# A nanobody against the helical face of a bacterial toxin

The surface this nanobody covers on its target, a toxin from Betaproteobacteria, is formed mainly by two helices and a strand near the N-terminus. It mixes aliphatic and aromatic side chains with several acidic ones. Every structure and binding effect described here is a computational prediction, not a measurement.

Target sequence: MSRVRLRPQAELDILEIWTYIAEDNFAAADRWVDALNDSFALWATQPALGRPRDEVDAGLRSLAFGRYVVFYETLADGIDVIRVLHGSRDVDQAFNR

Starting nanobody: EVQLLESGGGLVQPGGSLRLSCAASGFLISDDFMSWVRQAPGKGPEWVSGIDGEGGETYYADSVKGRFTISRDNSKNTLYLQMNSLRAEDTAVYYCARLETFYREPFTIRIYRGQGTLVTVSS

Predicted structure:
């Protein structure tokens, strides 16, 4: 059984992005979340798939999702999603470095 | 049927206070991550505050920390945002939002947002 866990900051990131898209089109915002759900479920079956990001925090990995980057850590049986950030964002500031 | 209804917005002078309410129905606010998200005119939205369903741990954006307080009253199924020391840059539509997570297979996130309540901070 592959598992997905969300950290509170990732939940807030997702809410913010959803709200941004929903400003134009609620259906598009919901489709974005549906695609994100599918990606999280897939990545949980292959937790080592993402690029290591130890330069940001030890054990951190990332995967692209459209114009966003999802940061996660591996679990024994899945992924722990830490942040969901727009690709143009300053990663060091988002992780308080 | 999930519903979120915000109220308490209005016109206030800088330095003033407002308390926003979000009446929830169709679910228990004690079970889910609840949040306030705001959008200022001509700007992208930003999350303001959140409260988790487990221990009720609270989270604040740096821009509001120390001035805003999120809370909930489980007996009334209502989320609150107490806003003190208001500034012009706090002018925005404030939305109550729910992020529902289903950990059963398949993993699923669903998001619900209310219609918003306008806060205008103007001298």
């Amino acid at each position: 059984m592959s598992r997905v866990r969300l950290r509170p900051q990732a939940e807030l990131d997702i809410l913010e992005i959803w709200t941004y898209i929903a400003e134009d089109n609620f259906a598009a915002a919901d489709r974005w979340v549906d695609a994100l759900n599918d990606s999280f479920a897939l990545w949980a079956t292959q937790p080592a798939l993402g690029r290591p990001r130890d330069e940001v925090d030890a054990g951190l990995r990332s995967l692209a999702f459209g114009r966003y980057v999802v940061f996660y850590e591996t679990l024994a049986d899945g992924i722990d999603v830490i942040r969901v950030l727009h690709g143009s964002r300053d990663v060091d500031q988002a992780f308080n470095r | 049927e999930v519903q979120l209804l915000e109220s308490g917005g209005g016109l206030v002078q800088p330095g003033g206070s407002l308390r926003l309410s979000c009446a929830a129905s169709g679910f228990l606010i004690s079970d889910d991550f609840m949040s306030w998200v705001r959008q200022a005119p001509g700007k992208g939205p930003e999350w303001v505050s959140g409260i988790d369903g487990e221990g009720g741990e609270t989270y604040y954006a740096d821009s509001v920390k120390g001035r805003f307080t999120i809370s909930r009253d489980n007996s009334k199924n209502t989320l609150y945002l107490q806003m003190n020391s208001l500034r012009a840059e706090d002018t925005a539509v404030y939305y109550c939002a729910r992020l529902e997570t289903f950990y059963r297979e398949p993993f699923t996130i669903r998001i619900y947002r209310g219609q918003g309540t306008l806060v205008t901070v103007s001298s």

Residues are numbered sequentially along each chain, without an antibody numbering scheme. Each variant makes a substitution in the current lead, the best design so far, which is initially the starting nanobody.

## CDR3 and the first helix

Leu99→Arg appears to compromise predicted binding severely. In the current lead, this CDR3 leucine rests against the target's Glu11. With arginine, the nanobody cannot be placed reliably, so there are no new contacts to interpret. A long, charged side chain may fit poorly here, even with a glutamate nearby.

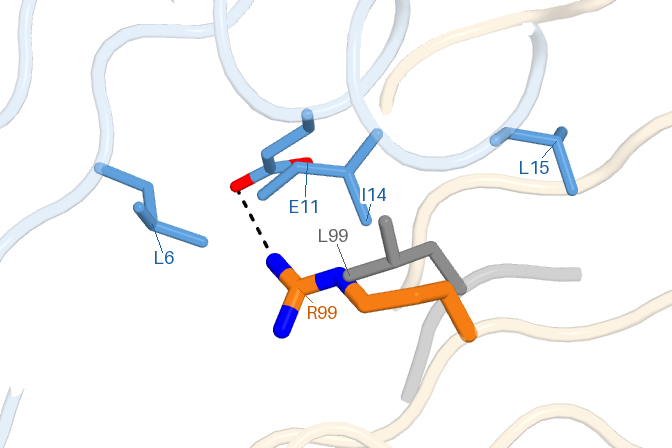
Leu99→Arg, with the old side chain in gray, the new one in orange, and target residues Leu6, Glu11, Ile14 and Leu15 in blue. Only one of the repeated predictions is pictured each time, with dashes for its possible hydrogen bonds; the discussion ignores those that don't recur across predictions.

Compared with the current lead, Leu99→Val is judged about equivalent in predicted binding. Valine touches the target's Leu15 instead of Glu11, and the binder's Glu105 loses contact with target Met1. A smaller aliphatic residue seems acceptable but offers no advantage, so leucine stays.

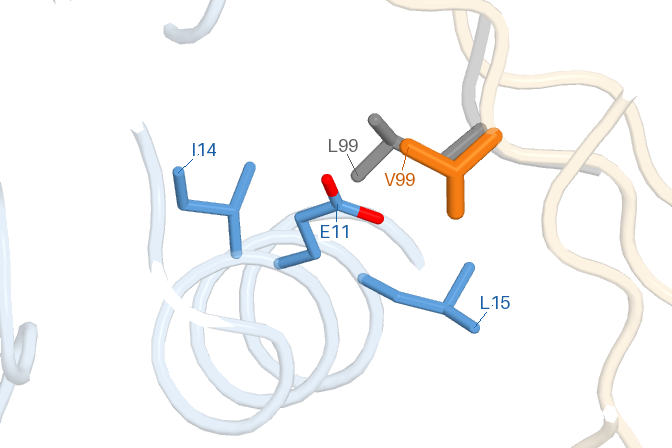
Leu99→Val beside target residues Glu11, Ile14 and Leu15.

## Tyrosines near the target's N-terminal end

The Tyr59→Phe variant looks like a wash in the model. The CDR2 tyrosine lies against target Pro8 and Leu12, whereas phenylalanine keeps only Pro8. The two side chains differ by a hydroxyl, which apparently contributes little. The current lead is unchanged.

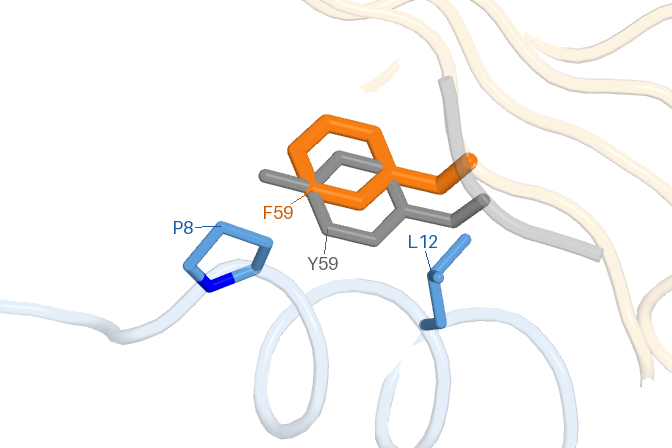
Tyr59→Phe with target residues Pro8 and Leu12.

Tyr103→Asn appears neutral for computed binding and is not kept. The CDR3 tyrosine leans on Val4 in the target's strand, which asparagine only grazes, while the binder's Ile109 gains packing against target Asn37. Either the ring adds little or the new contact offsets its loss.

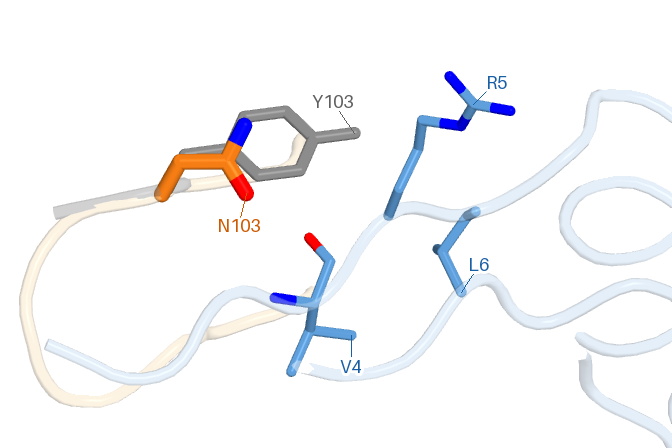
Tyr103→Asn near target residues Val4, Arg5 and Leu6.

## The two ends of CDR3

Set against the current lead, Ile111→Asp is predicted to bind far worse. Isoleucine sits on a hydrophobic patch formed by target Ile14, Leu15 and Trp18. Aspartate makes no lasting contact, and the nanobody adopts a different pose. Burying a carboxylate costs it its surrounding water, and this patch probably offers nothing in return.

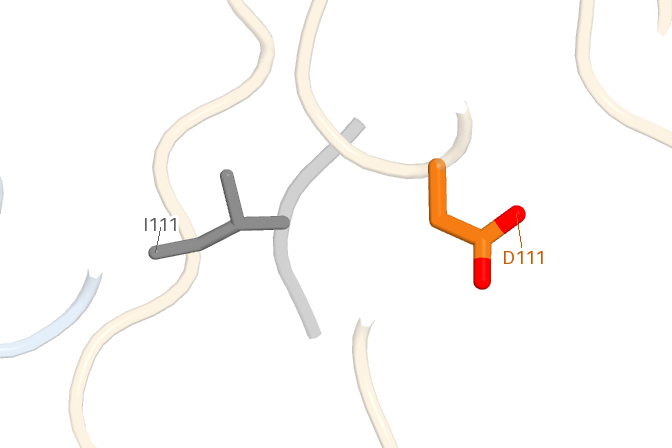
Ile111→Asp, with the old binder laid onto the new pose and no target residue close enough to draw.

Glu100→Arg looks like an improvement in predicted binding. Neither side chain touches the target consistently, so direct contacts do not explain the result. Elsewhere, the binder's Pro45 trades target Thr19 for Ala22 and Glu23, and its Asp52 reaches target Pro8. The binder's Val37 leaves Thr19, and its Gln39 loses a hydrogen bond to Glu23. Reversing the charge may suit the acidic helix or alter how the loop sits. This variant becomes the current lead.

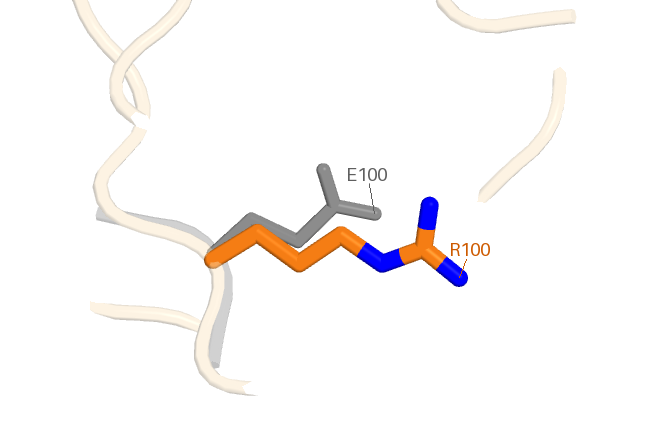
Glu100→Arg, with no target residue near enough to be shown.

## CDR3 across the strand and helices

In the prediction, Phe107→Tyr appears to weaken binding greatly. Phenylalanine bridges Val4 and Leu6 on the target's strand and Phe40 on its second helix. Tyrosine keeps Val4 and Phe40 but loses Leu6, while the binder's Pro45 picks up target Phe26. The added hydroxyl is plausibly hard to accommodate among these nonpolar residues.

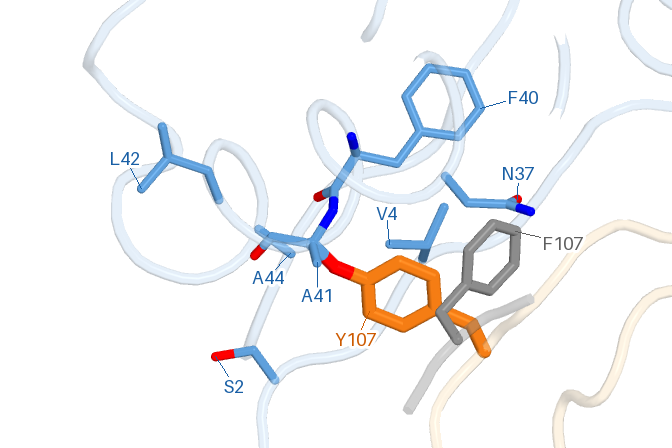
Phe107→Tyr among target residues including Val4, Asn37, Phe40 and Ala41.

The Leu99→His variant is judged far worse than the current lead in modelled binding. Leucine now contacts both Glu11 and Ile14 of the target, but histidine yields no trustworthy pose. Together with the arginine and valine variants, this suggests that the position favors aliphatic side chains over polar ones.

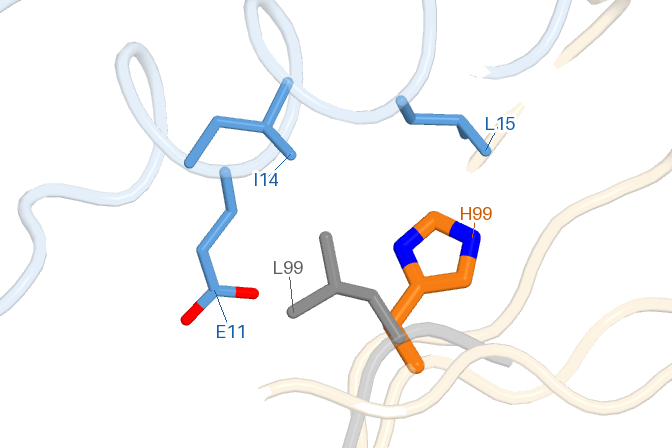
Leu99→His with target residues Glu11, Ile14 and Leu15.

Phe107→Trp looks like a step backward for predicted binding. Tryptophan retains target Val4, Leu6 and Phe40, adds Asn37, and forms a hydrogen bond to the Val4 backbone. The binder's Thr108 also gains a hydrogen bond to Asn37. However, its Tyr103 leaves Val4, and its Ile109 exchanges Leu6 and Phe40 for target Ile14. The larger ring may make its contacts at its neighbors' expense, so phenylalanine's fit seems preferable despite the extra hydrogen bonds.

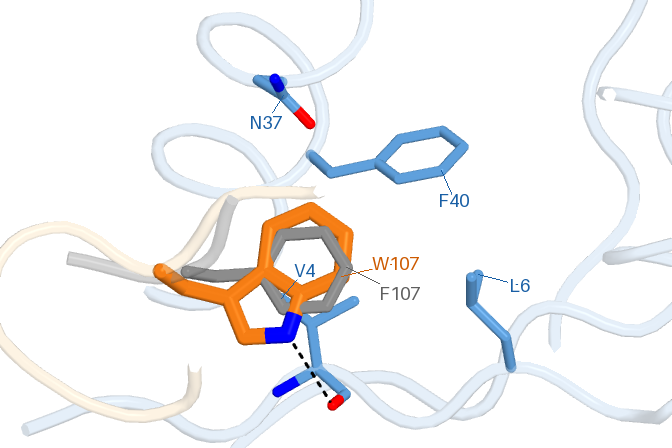
Phe107→Trp with target residues Val4, Leu6, Asn37 and Phe40.

## Around the first helix's leucines

Ser35→Thr appears to compromise computed binding heavily. The CDR1 serine only brushes target Leu15, whereas threonine presses against it, and the binder's Asp52 loses target Pro8. The extra methyl group may crowd a tight space, although the contacts alone do not account for so large an effect.

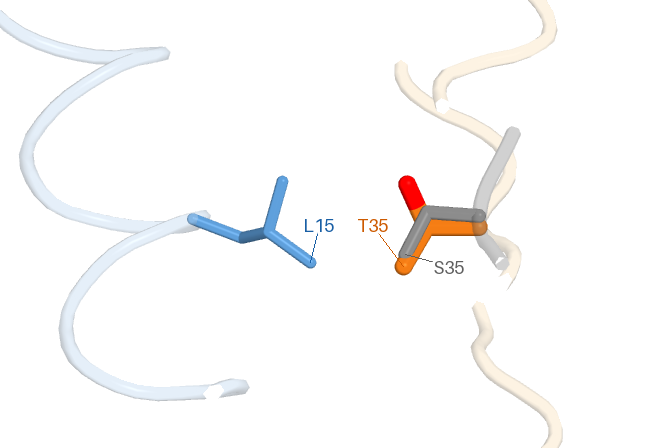
Ser35→Thr beside target Leu15.

Against the current lead, Ile111→Val is predicted to bind worse. Both side chains touch target Leu15 and Trp18, so the partners are unchanged. Valine is one carbon smaller and probably fills the hydrophobic patch less completely.

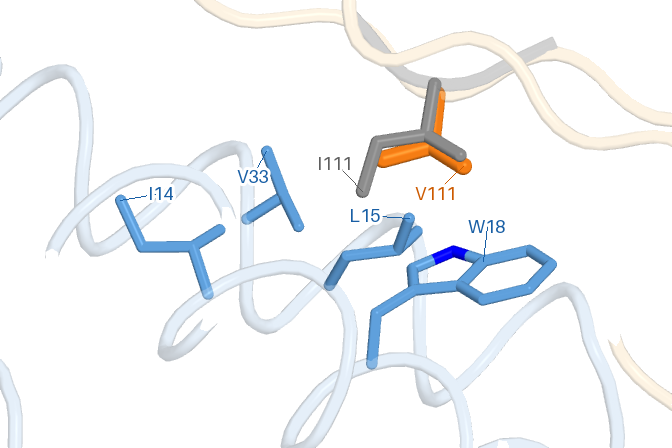
Ile111→Val with target residues Ile14, Leu15, Trp18 and Val33.

The Tyr59→Arg variant looks like a setback in the model. Tyrosine rests on target Leu12, while arginine merely skims Pro8, Gln9 and Leu12. The binder's Phe33 also loses target Glu11, and its Asp52 loses Pro8. Since phenylalanine is tolerated, an aromatic ring seems to suit this spot better than a flexible, charged chain. The current lead still carries only Glu100→Arg.

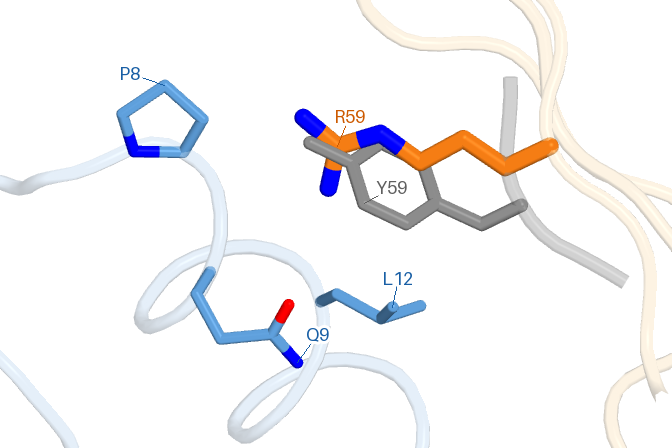
Tyr59→Arg near target residues Pro8, Gln9 and Leu12.

## CDR3 beside the target's Leu6

Phe107→Met appears neutral for predicted binding, and phenylalanine is retained. Methionine keeps target Val4 and Leu6 but gives up Phe40. The binder's Thr108 gains contact with target Asn37, and its Tyr103 leaves Val4. Methionine is flexible, nonpolar and no bulkier than phenylalanine, which may explain why it is tolerated where tyrosine and tryptophan are not.

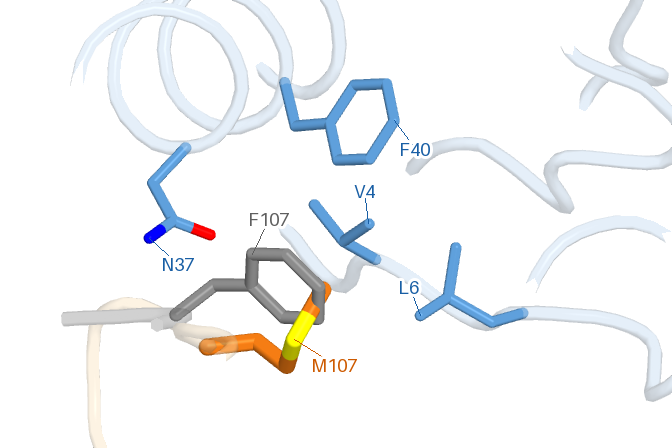
Phe107→Met among target residues Val4, Leu6, Asn37 and Phe40.

Compared with the current lead, Thr101→Lys is judged better in predicted binding. Threonine scarcely reaches target Leu6 and Glu11, while lysine lies along Glu11 and forms a salt bridge with it. The loop also adjusts: Thr108 gains target Asn37, Tyr103 loses target Val4, and Ile109 trades target Leu6 and Phe40 for Ile14. Similar shifts accompany the unfavorable Phe107→Trp substitution, so the charge pair is the likelier source of the gain. Lys101 joins Arg100 in the current lead.

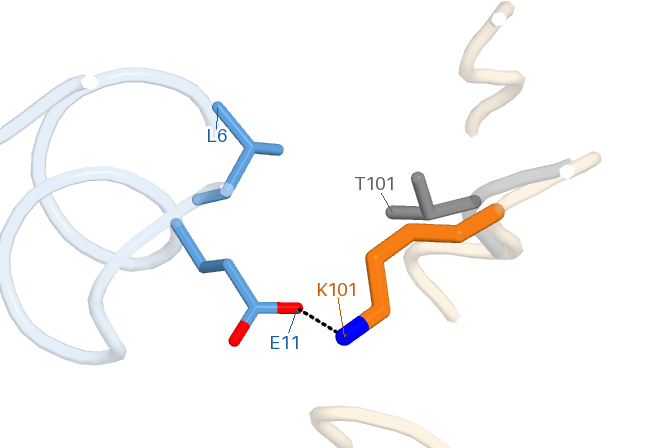
Thr101→Lys with target residues Leu6 and Glu11.

## CDR1 on the first helix

By the calculation, Phe33→Tyr appears to impair binding sharply. Phenylalanine spans target Glu11, Leu12 and Leu15, and tyrosine keeps only the first two. Contact with target Thr19 also passes from the binder's Trp47 to its Pro45. The hydroxyl may prevent the ring from settling against the leucines.

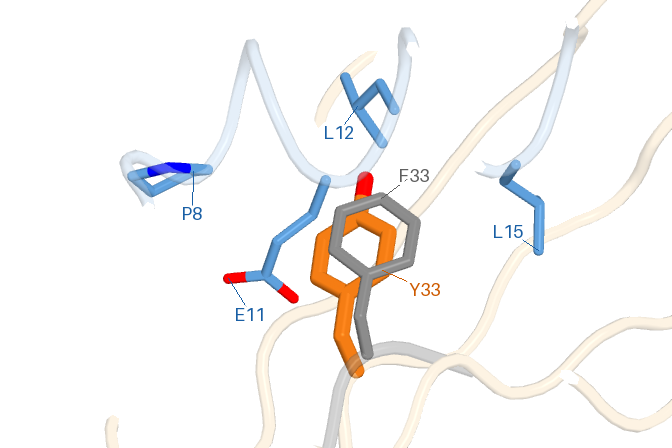
Phe33→Tyr with target residues Pro8, Glu11, Leu12 and Leu15.

Phe33→Leu looks like a draw in predicted binding and is not carried forward. Leucine holds target Glu11 and Leu15 but loses Leu12. Meanwhile, the binder's Ser35 gains Leu15 and its Glu54 gains target Pro8. Being nonpolar seems to matter more here than being aromatic.

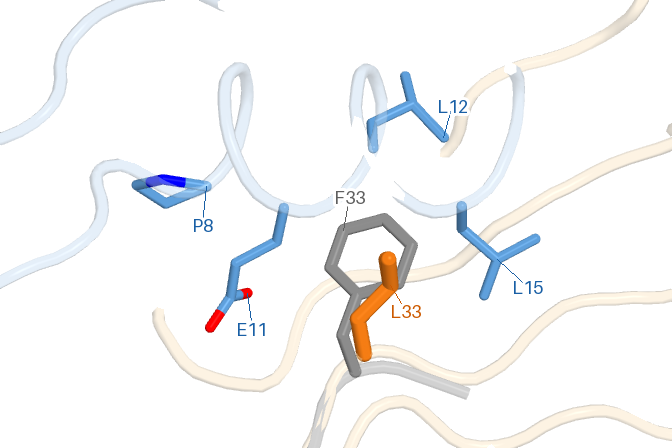
Phe33→Leu beside target residues Pro8, Glu11, Leu12 and Leu15.

## The whole interface

The best design overall is Glu100→Arg + Thr101→Lys. It has a confidently modelled interface and is predicted to bind far better than the starting nanobody.

Final sequence: EVQLLESGGGLVQPGGSLRLSCAASGFLISDDFMSWVRQAPGKGPEWVSGIDGEGGETYYADSVKGRFTISRDNSKNTLYLQMNSLRAEDTAVYYCARLRKFYREPFTIRIYRGQGTLVTVSS

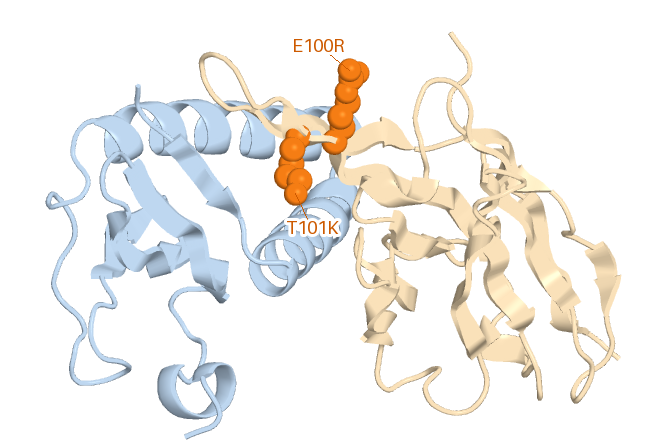
The final complex, with the target in pale blue, the binder in pale orange, and the substituted side chains Arg100 and Lys101 as orange spheres.

The predictions favor a closely fitted hydrophobic interface. Along the target's first helix, that means phenylalanine or leucine at binder position 33, leucine or valine at 99, isoleucine at 111, an aromatic ring at 59 and the small serine at 35. Against the target's strand, position 107 does best with phenylalanine or methionine, while the ring at 103 appears dispensable.

They also favor positive charge in specific places: lysine at binder position 101, which pairs with target Glu11, and arginine at 100, which seems to act indirectly. They disfavor arginine at 59, arginine or histidine at 99, aspartate or the shorter valine at 111, tyrosine at 33 or 107, and added bulk at 35 or 107.